The target is 2-octaprenyl-6-methoxyphenol hydroxylase from Enterobacterales, or possibly one domain of it: MKRRIRIRHATLALTTGAIALAAGTCQQLARIGIWQRLAERATPIQRVHVSDRGHAGFVNLAAADYGLSALGQVVELHDIGQRLFGLLREAPGVTLHCPAKVEAVSRSQESVSLTLEGGEIINGKLLVAADGSRSALGARCGISWQQQPYEQIAIIANVSTALPHEGRAFERFTEHGPLAMLPMSQGRCSLVWCHPQSRRDEVQSWSDERFCQELQQAFGWRLGRITHAGKRSVYPLALTTASRAVSHRLALVGNAAQTLHPDRRAGL

The starting design is an 83-residue minibinder: MKKLSKDEKYFLKRIYKMIELANKGFFFYNIQYYFFLGIFELFLRRLKKKDKKEFEKIEKFIKNSKNPFVKEMYKIYKKVKKE

Folding the sequences together gives this model.
């Protein structure tokens, strides 16, 4: 079994927010033994409700219509971080260097070497860079990035509603991007709500009451009253694309190769 | 005769709008990008079964896109087409 070395710039940080994993992704994670650590904290998506702002029409996509028990699963980023870090510490054949910072990368015909802060040198046959948008490792290896801003922001928050979500995910088109509500544990929903960049200061100035009122108008009433909104995080939206995903003894993966959002690298 | 449901026809119309907006440089997806691609795959498999003509029509709108998101949609499309 080949030895794998993982290097983290910082310890895993607690992160708010949630992601939806498609049913096929959950199956692949289960096949490699990861999903079992996540599953107890996951919320199934049994239906997706899709609509357009300003139109009466909508569609429901139900998992049962596709022969699935769920279309996907919502997992909080906090849980993913804690559970995957635990798996890494226990994995045979994996050496974890955390916290650690890569100061240099050197590549030869036969190997790649990393120099860590403090002088330690780690040698391997392949460097896989998963260090986020505009990968510093990729840049040291001659990869450049093209950034294409969308002139939009995303507001991320957890919200509470008077009616239960019942395993429904909601996505509504707007002229400024999606308004999406994902089902979470304890009856909460994870909100992603896009606005023009020009409205950033206005939206950030909203009181909790004003935010719920504006959200209520934009989302509608399918979950009853929007009763609470948690802390709002604001992210400018951009597309960041690497000039290439591979180079000599280097591969970029995930946000290091391509990002549709602001970077959330470990090491905040 | 092809028998897409009312809901399936509405979702198809939304897909075409999403492709149009993406090609114009607008962001319109949830940050849950990969979840959407999973849903798109399921829908394409249903569409291929129920309305092969409409399934083949989608290719014209995604095949030559320079937008990275639409390129990922085309990878999914080619996978479904071969299966």
């Amino acid at each position: 079994m080949k030895r794998r070395i993982r290097i983290r710039h910082a310890t895993l940080a607690l992160t708010t927010g949630a992601i939806a994993l498609a049913a096929g992704t959950c199956q692949q994670l289960a096949r490699i033994g990861i999903w079992q650590r996540l599953a107890e904290r996951a919320t199934p998506i049994q239906r997706v409700h899709v609509s357009d702002r300003g139109h009466a029409g909508f569609v429901n996509l139900a998992a049962a219509d596709y022969g699935l028990s769920a279309l996907g699963q919502v997992v909080e980023l906090h849980d993913i971080g804690q559970r995957l870090f635990g798996l890494l510490r226990e994995a045979p054949g994996v050496t974890l260097h955390c916290p650690a910072k890569v100061e240099a990368v050197s590549r030869s015909q036969e190997s790649v070497s990393l120099t860590l802060e403090g002088g330690e040198i780690i040698n391997g046959k392949l460097l896989v860079a998963a260090d986020g948008s505009r990968s510093a490792l990729g840049a040291r290896c001659g990869i450049s990035w093209q950034q294409q801003p969308y002139e939009q922001i995303a507001i991320i928050a957890n919200v509470s509603t008077a009616l239960p979500h019942e395993g429904r995910a909601f996505e509504r088109f707007t002229e400024h991007g999606p308004l999406a509500m994902l089902p979470m544990s304890q009856g909460r929903c994870s909100l992603v709500w896009c606005h023009p960049q020009s409205r950033r200061d206005e939206v950030q100035s909203w009181s909790d009451e004003r935010f719920c009122q504006e959200l209520q108008q934009a989302f509608g009433w399918r979950l009853g009253r929007i009763t609470h909104a948690g802390k709002r995080s604001v992210y400018p939206l951009a597309l960041t694309t690497a000039s290439r995903a591979v180079s000599h003894r280097l591969a970029l993966v995930g946000n290091a190769a391509q990002t549709l959002h602001p970077d959330r690298r470990a090491g905040l | 005769m092809k028998k897409l449901s009312k809901d399936e026809k509405y979702f198809l119309k939304r897909i075409y709008k999403m492709i149009e907006l993406a090609n114009k440089g607008f962001f319109f997806y949830n940050i849950q990008y990969y979840f959407f691609l999973g849903i798109f795959e399921l829908f394409l498999r249903r569409l291929k079964k129920k309305d092969k003509k409409e399934f083949e029509k989608i290719e014209k709108f995604i095949k030559n896109s320079k937008n990275p998101f639409v390129k990922e949609m085309y990878k999914i499309y080619k996978k479904v087409k071969k299966e």

The site is a largely hydrophobic stretch of strands and loops. The binder's first helix lies along target Val50, Phe58, Val59 and Leu61, near the acidic Asp52 and Glu171. A binder loop then reaches toward target Tyr150, Val192 and His261, and the second helix covers target Ala20, Ile45, Val48, Tyr66 and Leu71.

All structures and binding outcomes here are computed, so experiments might tell a different story. Each variant is compared with the parent sequence, meaning the best design up to that point.

## Positions 18, 29 and 30

Would p.Met18Phe/p.Tyr29Trp/p.Asn30Glu count as affinity maturation? No, it erodes predicted affinity. Binder Asn30 rests against target Ala180 and Val192, whereas Glu30 meets target Phe173 and brings its negative charge close to Glu171. Repulsion is a plausible cost, though the mutations are not tested separately. Binder Trp29 gains contact with target Leu260 and His261 as binder Phe27 loses His261, and position 18 has no stable partner either way.

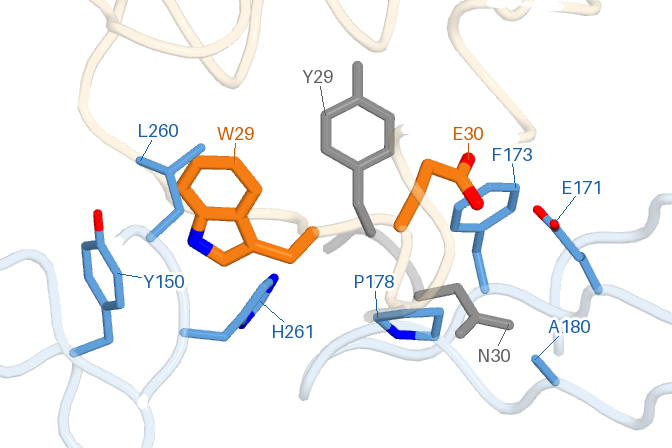
Binder p.Asn30Glu and p.Tyr29Trp near target Glu171, Phe173, Leu260 and His261, with old side chains gray, new ones orange and target residues blue. In every panel, a dashed line is a polar contact in that particular model; the text follows the consensus of the predictions, so the two can differ.

## Position 26

If p.Phe26Tyr were adopted, would it be worth keeping? Not especially; predicted binding barely changes. Either ring only grazes target Tyr150 and Gln152, and the added hydroxyl finds no hydrogen-bond partner on the target.

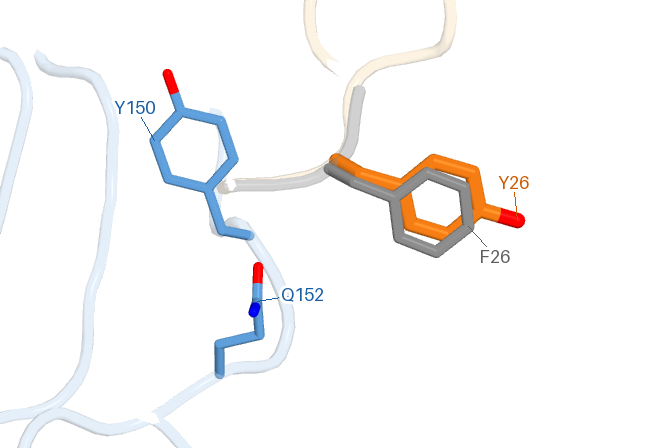
Binder p.Phe26Tyr beside target Tyr150 and Gln152.

## Positions 14, 32 and 35

If you tried p.Arg14His/p.Gln32Leu/p.Phe35Tyr, what would you anticipate? A decline in predicted binding. Binder His14 still touches target Glu171 but lacks arginine's salt bridge to it. Leu32 cannot make glutamine's hydrogen bonds to the backbone of target Ala18 and Ala20, and Tyr35 loses target Ala22 and Leu71. The binder also settles differently, so the blame is hard to divide.

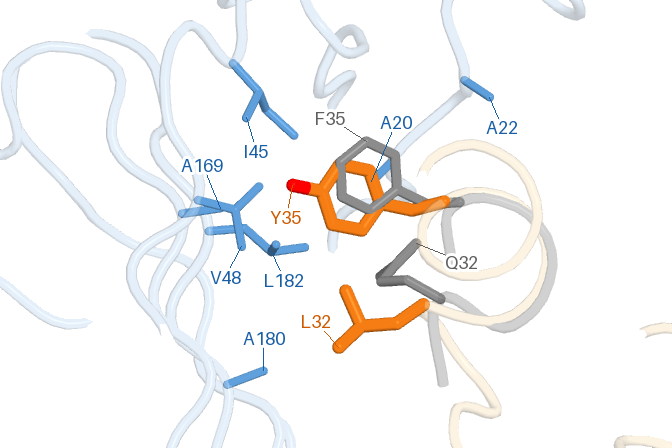
Binder p.Phe35Tyr and p.Gln32Leu among target Ala20, Ile45, Val48, Ala180 and Leu182.

## Positions 31, 43 and 68

Suppose someone swapped in p.Ile31Gln/p.Phe43Ile/p.Pro68Asp. Would that be an upgrade? No, it is a predicted downgrade. Binder Ile31 sits against target Val192 and His261, while the polar Gln31 only brushes its mostly hydrophobic surroundings, which may suit an amide poorly. Asp68 trades target Leu239 for Leu260, and position 43 stays marginal. The binder repositions, losing hydrogen bonds to target Gln152 and Ala18.

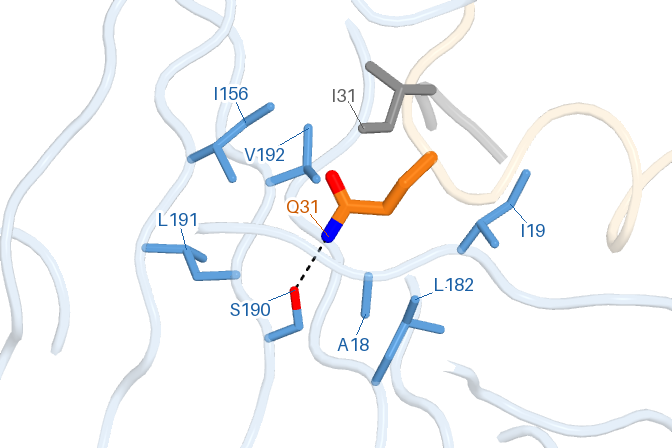
Binder p.Ile31Gln near target Ala18, Ile19, Ile156 and Val192.

## Positions 31, 39 and 68

Would the binder bind better or worse after p.Ile31Trp/p.Ile39Ala/p.Pro68Ser? Much worse, the prediction says. The variant cannot be placed reliably on the target, so its contacts are unknown. Tryptophan may be too bulky for Ile31's spot by target Val192, while Ala39 and Ser68 offer less hydrophobic surface to target Leu71 and Leu239. Any of these could contribute.

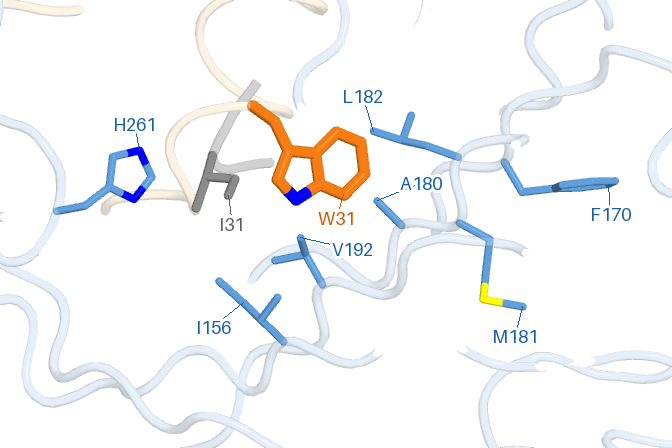
Binder p.Ile31Trp, laid onto the parent's pose, near target Ile156, Leu182, Val192 and His261.

## Positions 33, 35 and 43

Does p.Tyr33Glu/p.Phe35Val/p.Phe43Met hurt binding? Yes, predicted binding falls sharply. Binder Phe35 fills a pocket lined by target Ala20, Ala22, Ile45, Val48 and Leu71, and the smaller valine reaches only Ala20 and Ile45. Glu33 gives up most of tyrosine's contact with target Leu260, and Met43 has no lasting contact. Lost hydrophobic burial is a likely explanation.

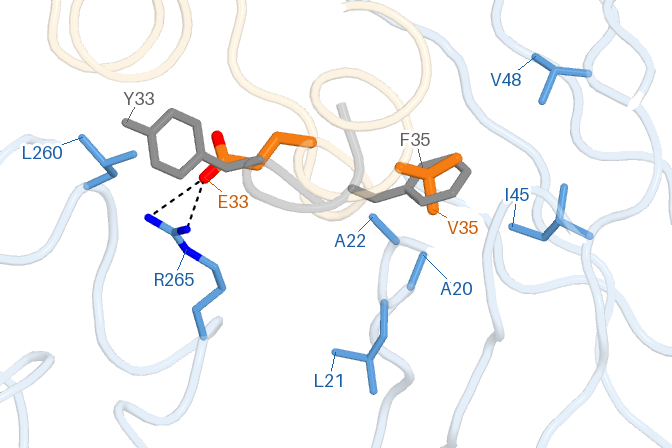
Binder p.Phe35Val and p.Tyr33Glu with target Ala20, Ile45, Val48 and Leu260.

## Position 32

Is p.Gln32Ile an affinity-maturing mutation? No, modelled affinity drops. The binder's glutamine hydrogen-bonds to the backbone of target Ala18 and Ala20, while isoleucine lies against target Ala180 and Val192 instead. Together with the earlier leucine variant, this suggests that hydrophobic contact does not make up for the amide's ability to pair with exposed backbone.

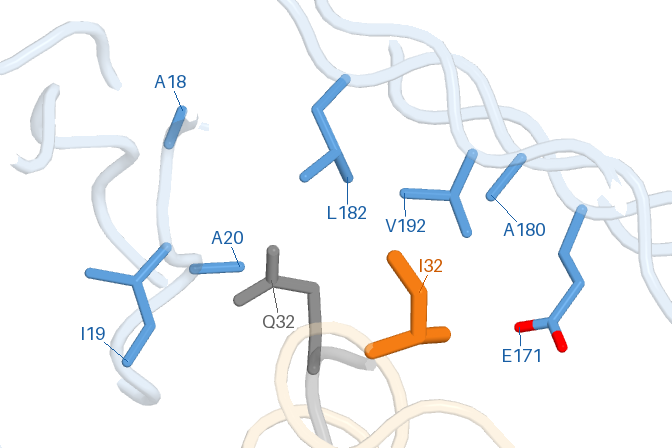
Binder p.Gln32Ile among target Ala18, Ala20, Ala180 and Val192.

## Position 35

Would p.Phe35Trp be worth keeping? No, binding is expected to decline. Binder Trp35 retains phenylalanine's partners and adds target Gly72, so the contacts do not explain the loss. The larger ring may simply fit the pocket less comfortably.

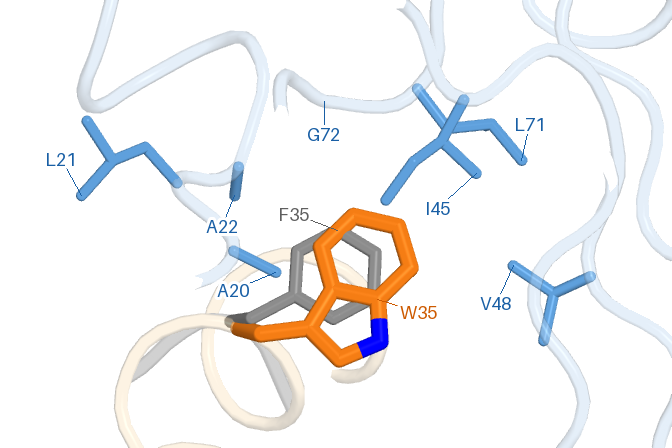
Binder p.Phe35Trp among target Ala20, Ala22, Ile45, Val48, Leu71 and Gly72.

## Position 42

What outcome would you anticipate from p.Leu42Ala? A steep predicted decline. Binder Leu42 nestles against target Tyr66 and Leu68, and with alanine there, no dependable binding arrangement emerges. Since this is the only mutation, the leucine appears to be an anchor, perhaps because a methyl group cannot reach that hydrophobic patch.

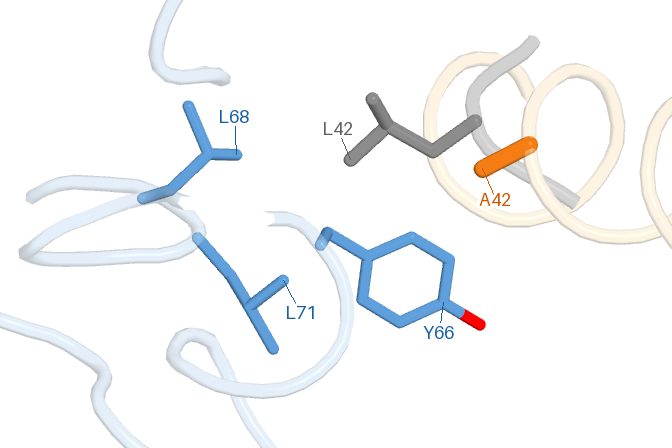
Binder p.Leu42Ala beside target Tyr66, Leu68 and Leu71.

## Positions 27, 29 and 30

Suppose the binder carried p.Phe27Tyr/p.Tyr29Lys/p.Asn30Gln. Is that an upgrade? No, the prediction is a downgrade. Binder Tyr27 hydrogen-bonds to the backbone of target Leu260 but loses Cys194, His261 and the bond to Gln152. Lys29 moves against target Val192 and His261, and Gln30 leaves Ala180 and Val192 to bond with target Asn255. The new polar contacts apparently fail to pay for the rearranged loop.

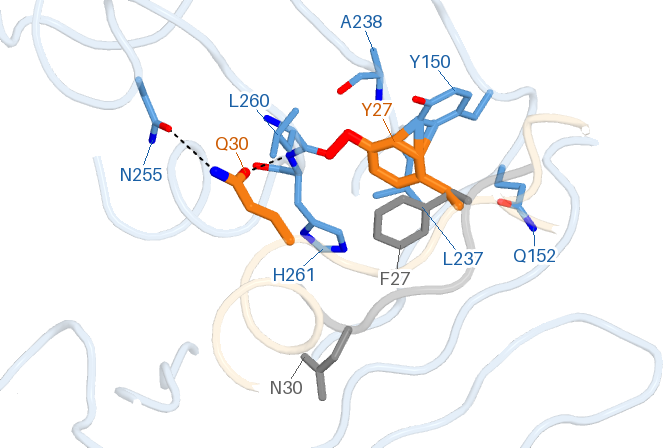
Binder p.Phe27Tyr and p.Asn30Gln with target Tyr150, Gln152, Asn255, Leu260 and His261.

## Position 30

Would binding be better or worse after p.Asn30Gln alone? Neither; it is predicted to be similar. Binder Gln30 lets go of target Ala180 and Val192 without finding a stable replacement, so those contacts seem dispensable. The previous decline therefore probably involves position 27 or 29, alone or in combination.

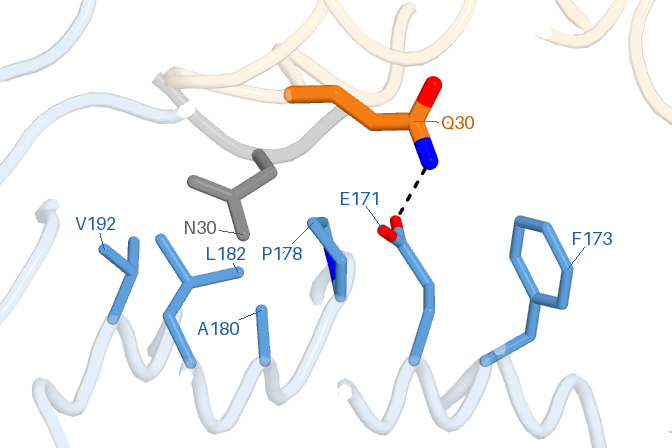
Binder p.Asn30Gln near target Glu171, Ala180 and Val192.

## Positions 7, 10 and 35

Does p.Asp7Asn/p.Tyr10Lys/p.Phe35Tyr hurt binding? No, modelled binding is essentially unchanged. Binder Lys10 forfeits tyrosine's hydrogen bonds to target Asp52 and Gly57, but Asn7 gains one to the backbone of target Asn60. With the binder slightly differently seated, Tyr35 leaves target Val48 and Leu71, touches Leu182 and bonds to Glu171. Gains may offset losses, and tyrosine at 35 appears tolerable in this company.

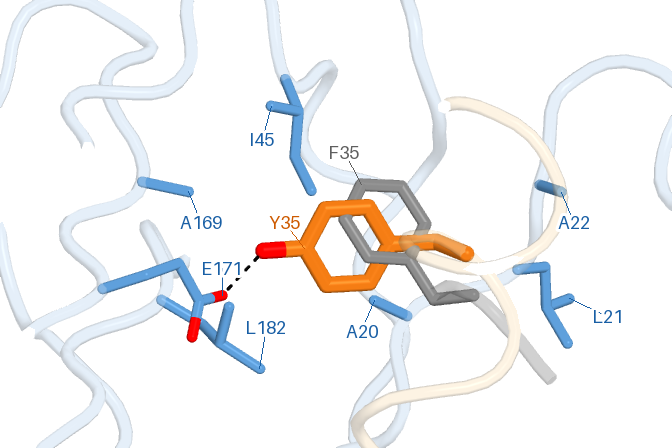
Binder p.Phe35Tyr with target Ala20, Ile45, Glu171 and Leu182.

## Positions 18, 27 and 43

Would p.Met18Val/p.Phe27Glu/p.Phe43Tyr mature affinity? No, computed affinity erodes. Binder Glu27 keeps target Tyr150, Leu237 and the backbone bond to Gln152, but loses Cys194 and His261. A carboxylate may be a poor substitute for a ring there, though it is not tested alone. Val18 picks up target Phe173, and Tyr43, like phenylalanine, only skims target Tyr66.

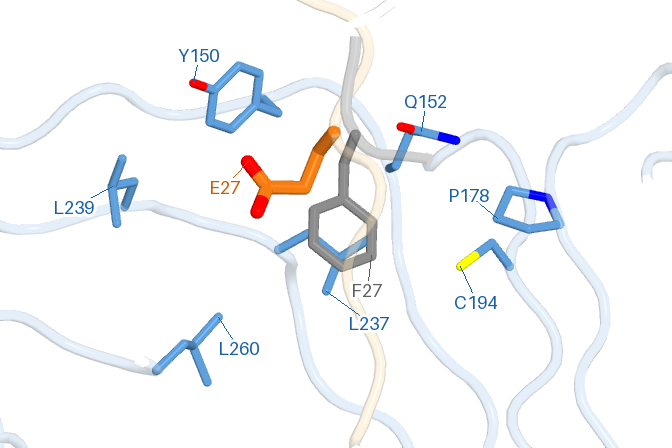
Binder p.Phe27Glu near target Tyr150, Gln152, Cys194 and Leu237.

## Positions 7, 25 and 67

If p.Asp7Glu/p.Gly25Ile/p.Asn67Gln were adopted, would it earn its place? No, predicted binding declines. Binder Glu7 gains firmer contact with target Val59, while Ile25 and Gln67 hardly meet the target. The binder moves, however, and its Phe27 loses target Tyr150 and Gln152, with Phe26 taking over at Tyr150. Replacing a flexible glycine with a branched residue could be what disturbs the loop.

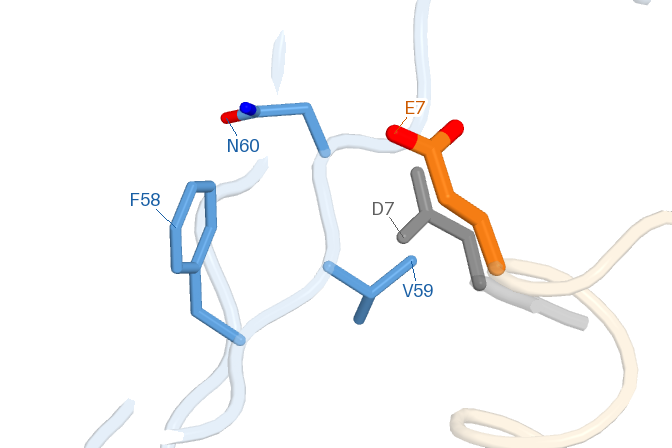
Binder p.Asp7Glu beside target Phe58, Val59 and Asn60.

## Position 34

If you tried p.Tyr34Asp, what would you expect? An improvement in predicted binding. Binder Tyr34 only glances off target Ala22. The short aspartate hydrogen-bonds to that residue's backbone and to target Thr25, also resting against the threonine. A well-placed acceptor seems to suit this polar edge better than a loosely held ring. The variant becomes the parent sequence.

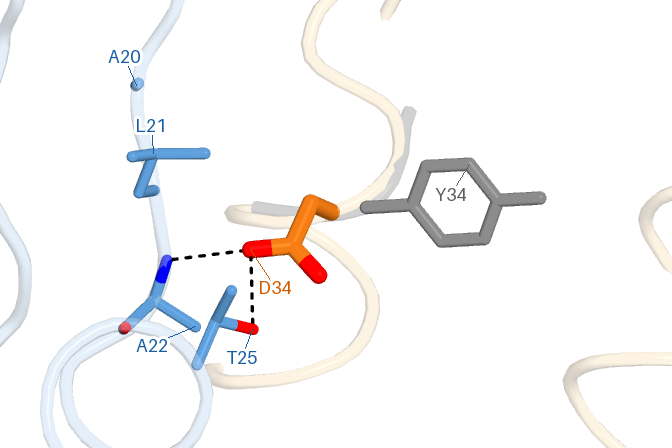
Binder p.Tyr34Asp with target Ala22 and Thr25.

## Positions 14, 18 and 36

Suppose someone added p.Arg14Phe/p.Met18Arg/p.Phe36His. Would that be an upgrade? Yes, a predicted upgrade. In the current parent, binder Arg14 forms a salt bridge with target Asp52 and touches Phe173. Phe14 spreads across target Val50, Ser51, Asp52, Val59 and Phe173, and binder Lys17 takes over the salt bridge. Where Met18 touched target Phe173, Arg18 pairs with target Glu171. His36, previously an unengaged phenylalanine, just reaches Glu171.

The helix thus covers the hydrophobic patch with a ring while still pairing with both acids. That plausibly outweighs binder Tyr10's lost bond to Asp52, though no mutation can be credited alone. The whole set enters the parent sequence.

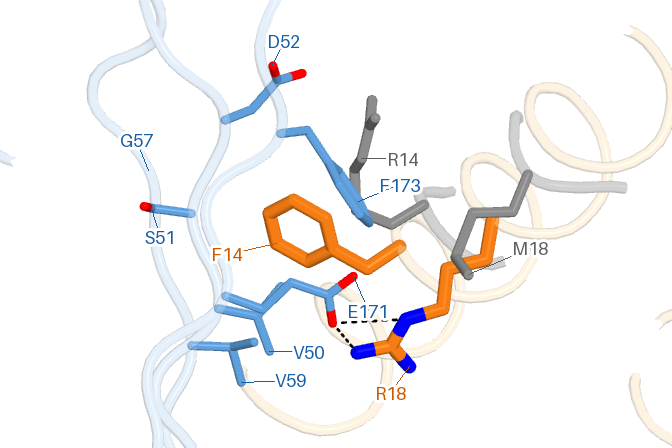
Binder p.Arg14Phe and p.Met18Arg with target Val50, Asp52, Val59, Glu171 and Phe173.

## Position 26 revisited

Would the binder do better or worse after p.Phe26Leu? Neither; predicted binding stays similar. Binder Phe26 lightly brushes target Gln152 and the loop around Gly177, while leucine sits more firmly against Gln152. Nearby, binder Ile31 gains contacts and Phe28 loses target Pro178. As the tyrosine variant also suggests, this position seems tolerant. The parent is retained.

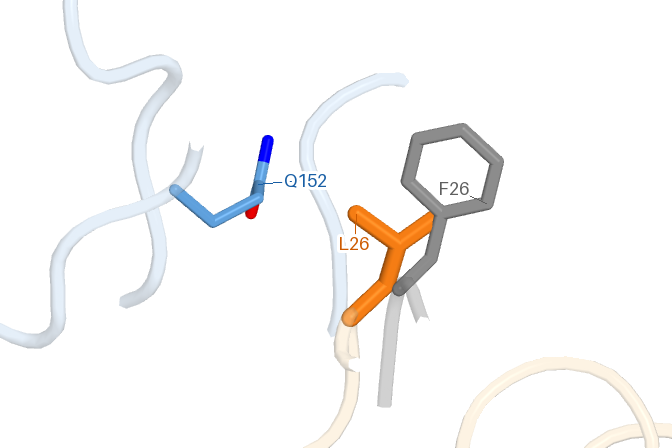
Binder p.Phe26Leu beside target Gln152.

## What this target wants

The best design carries p.Arg14Phe/p.Met18Arg/p.Tyr34Asp/p.Phe36His. It has a confidently modelled interface and is predicted to bind far better than the starting design: MKKLSKDEKYFLKFIYKRIELANKGFFFYNIQYDFHLGIFELFLRRLKKKDKKEFEKIEKFIKNSKNPFVKEMYKIYKKVKKE

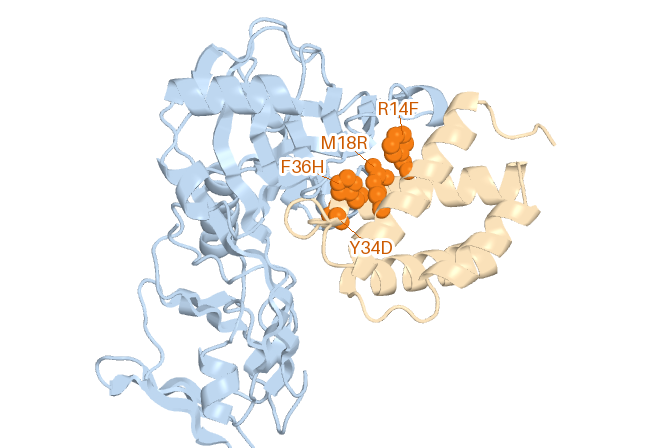
The final complex, with the target pale blue, the binder pale orange and side chains that differ from the start as orange spheres.

Along the binder's first helix, the predictions favor aromatic residues at 10, 11 and 14 over the target surface around Val50, Phe58 and Val59, with Lys17 and Arg18 facing target Asp52 and Glu171. On the second helix, they favor aspartate at 34 for target Ala22 and Thr25, phenylalanine at 35 in the pocket by target Ile45 and Val48, and leucine at 42 against target Tyr66 and Leu68. Binder Ile39 and Pro68 add hydrophobic contact, and Arg46 bonds to the backbone of target Asp65.

In the binder's loop, glutamine at 32 is preferred to isoleucine, although its backbone bonds do not appear in the final model. Keeping Gly25, Phe27 and Ile31 looks prudent on the weaker evidence of combined mutations, while position 26 allows some freedom.

The predictions argue against shrinking Leu42 or enlarging Phe35 to tryptophan. More tentatively, they also disfavor a small side chain at 35 and an acid placed beside target Glu171.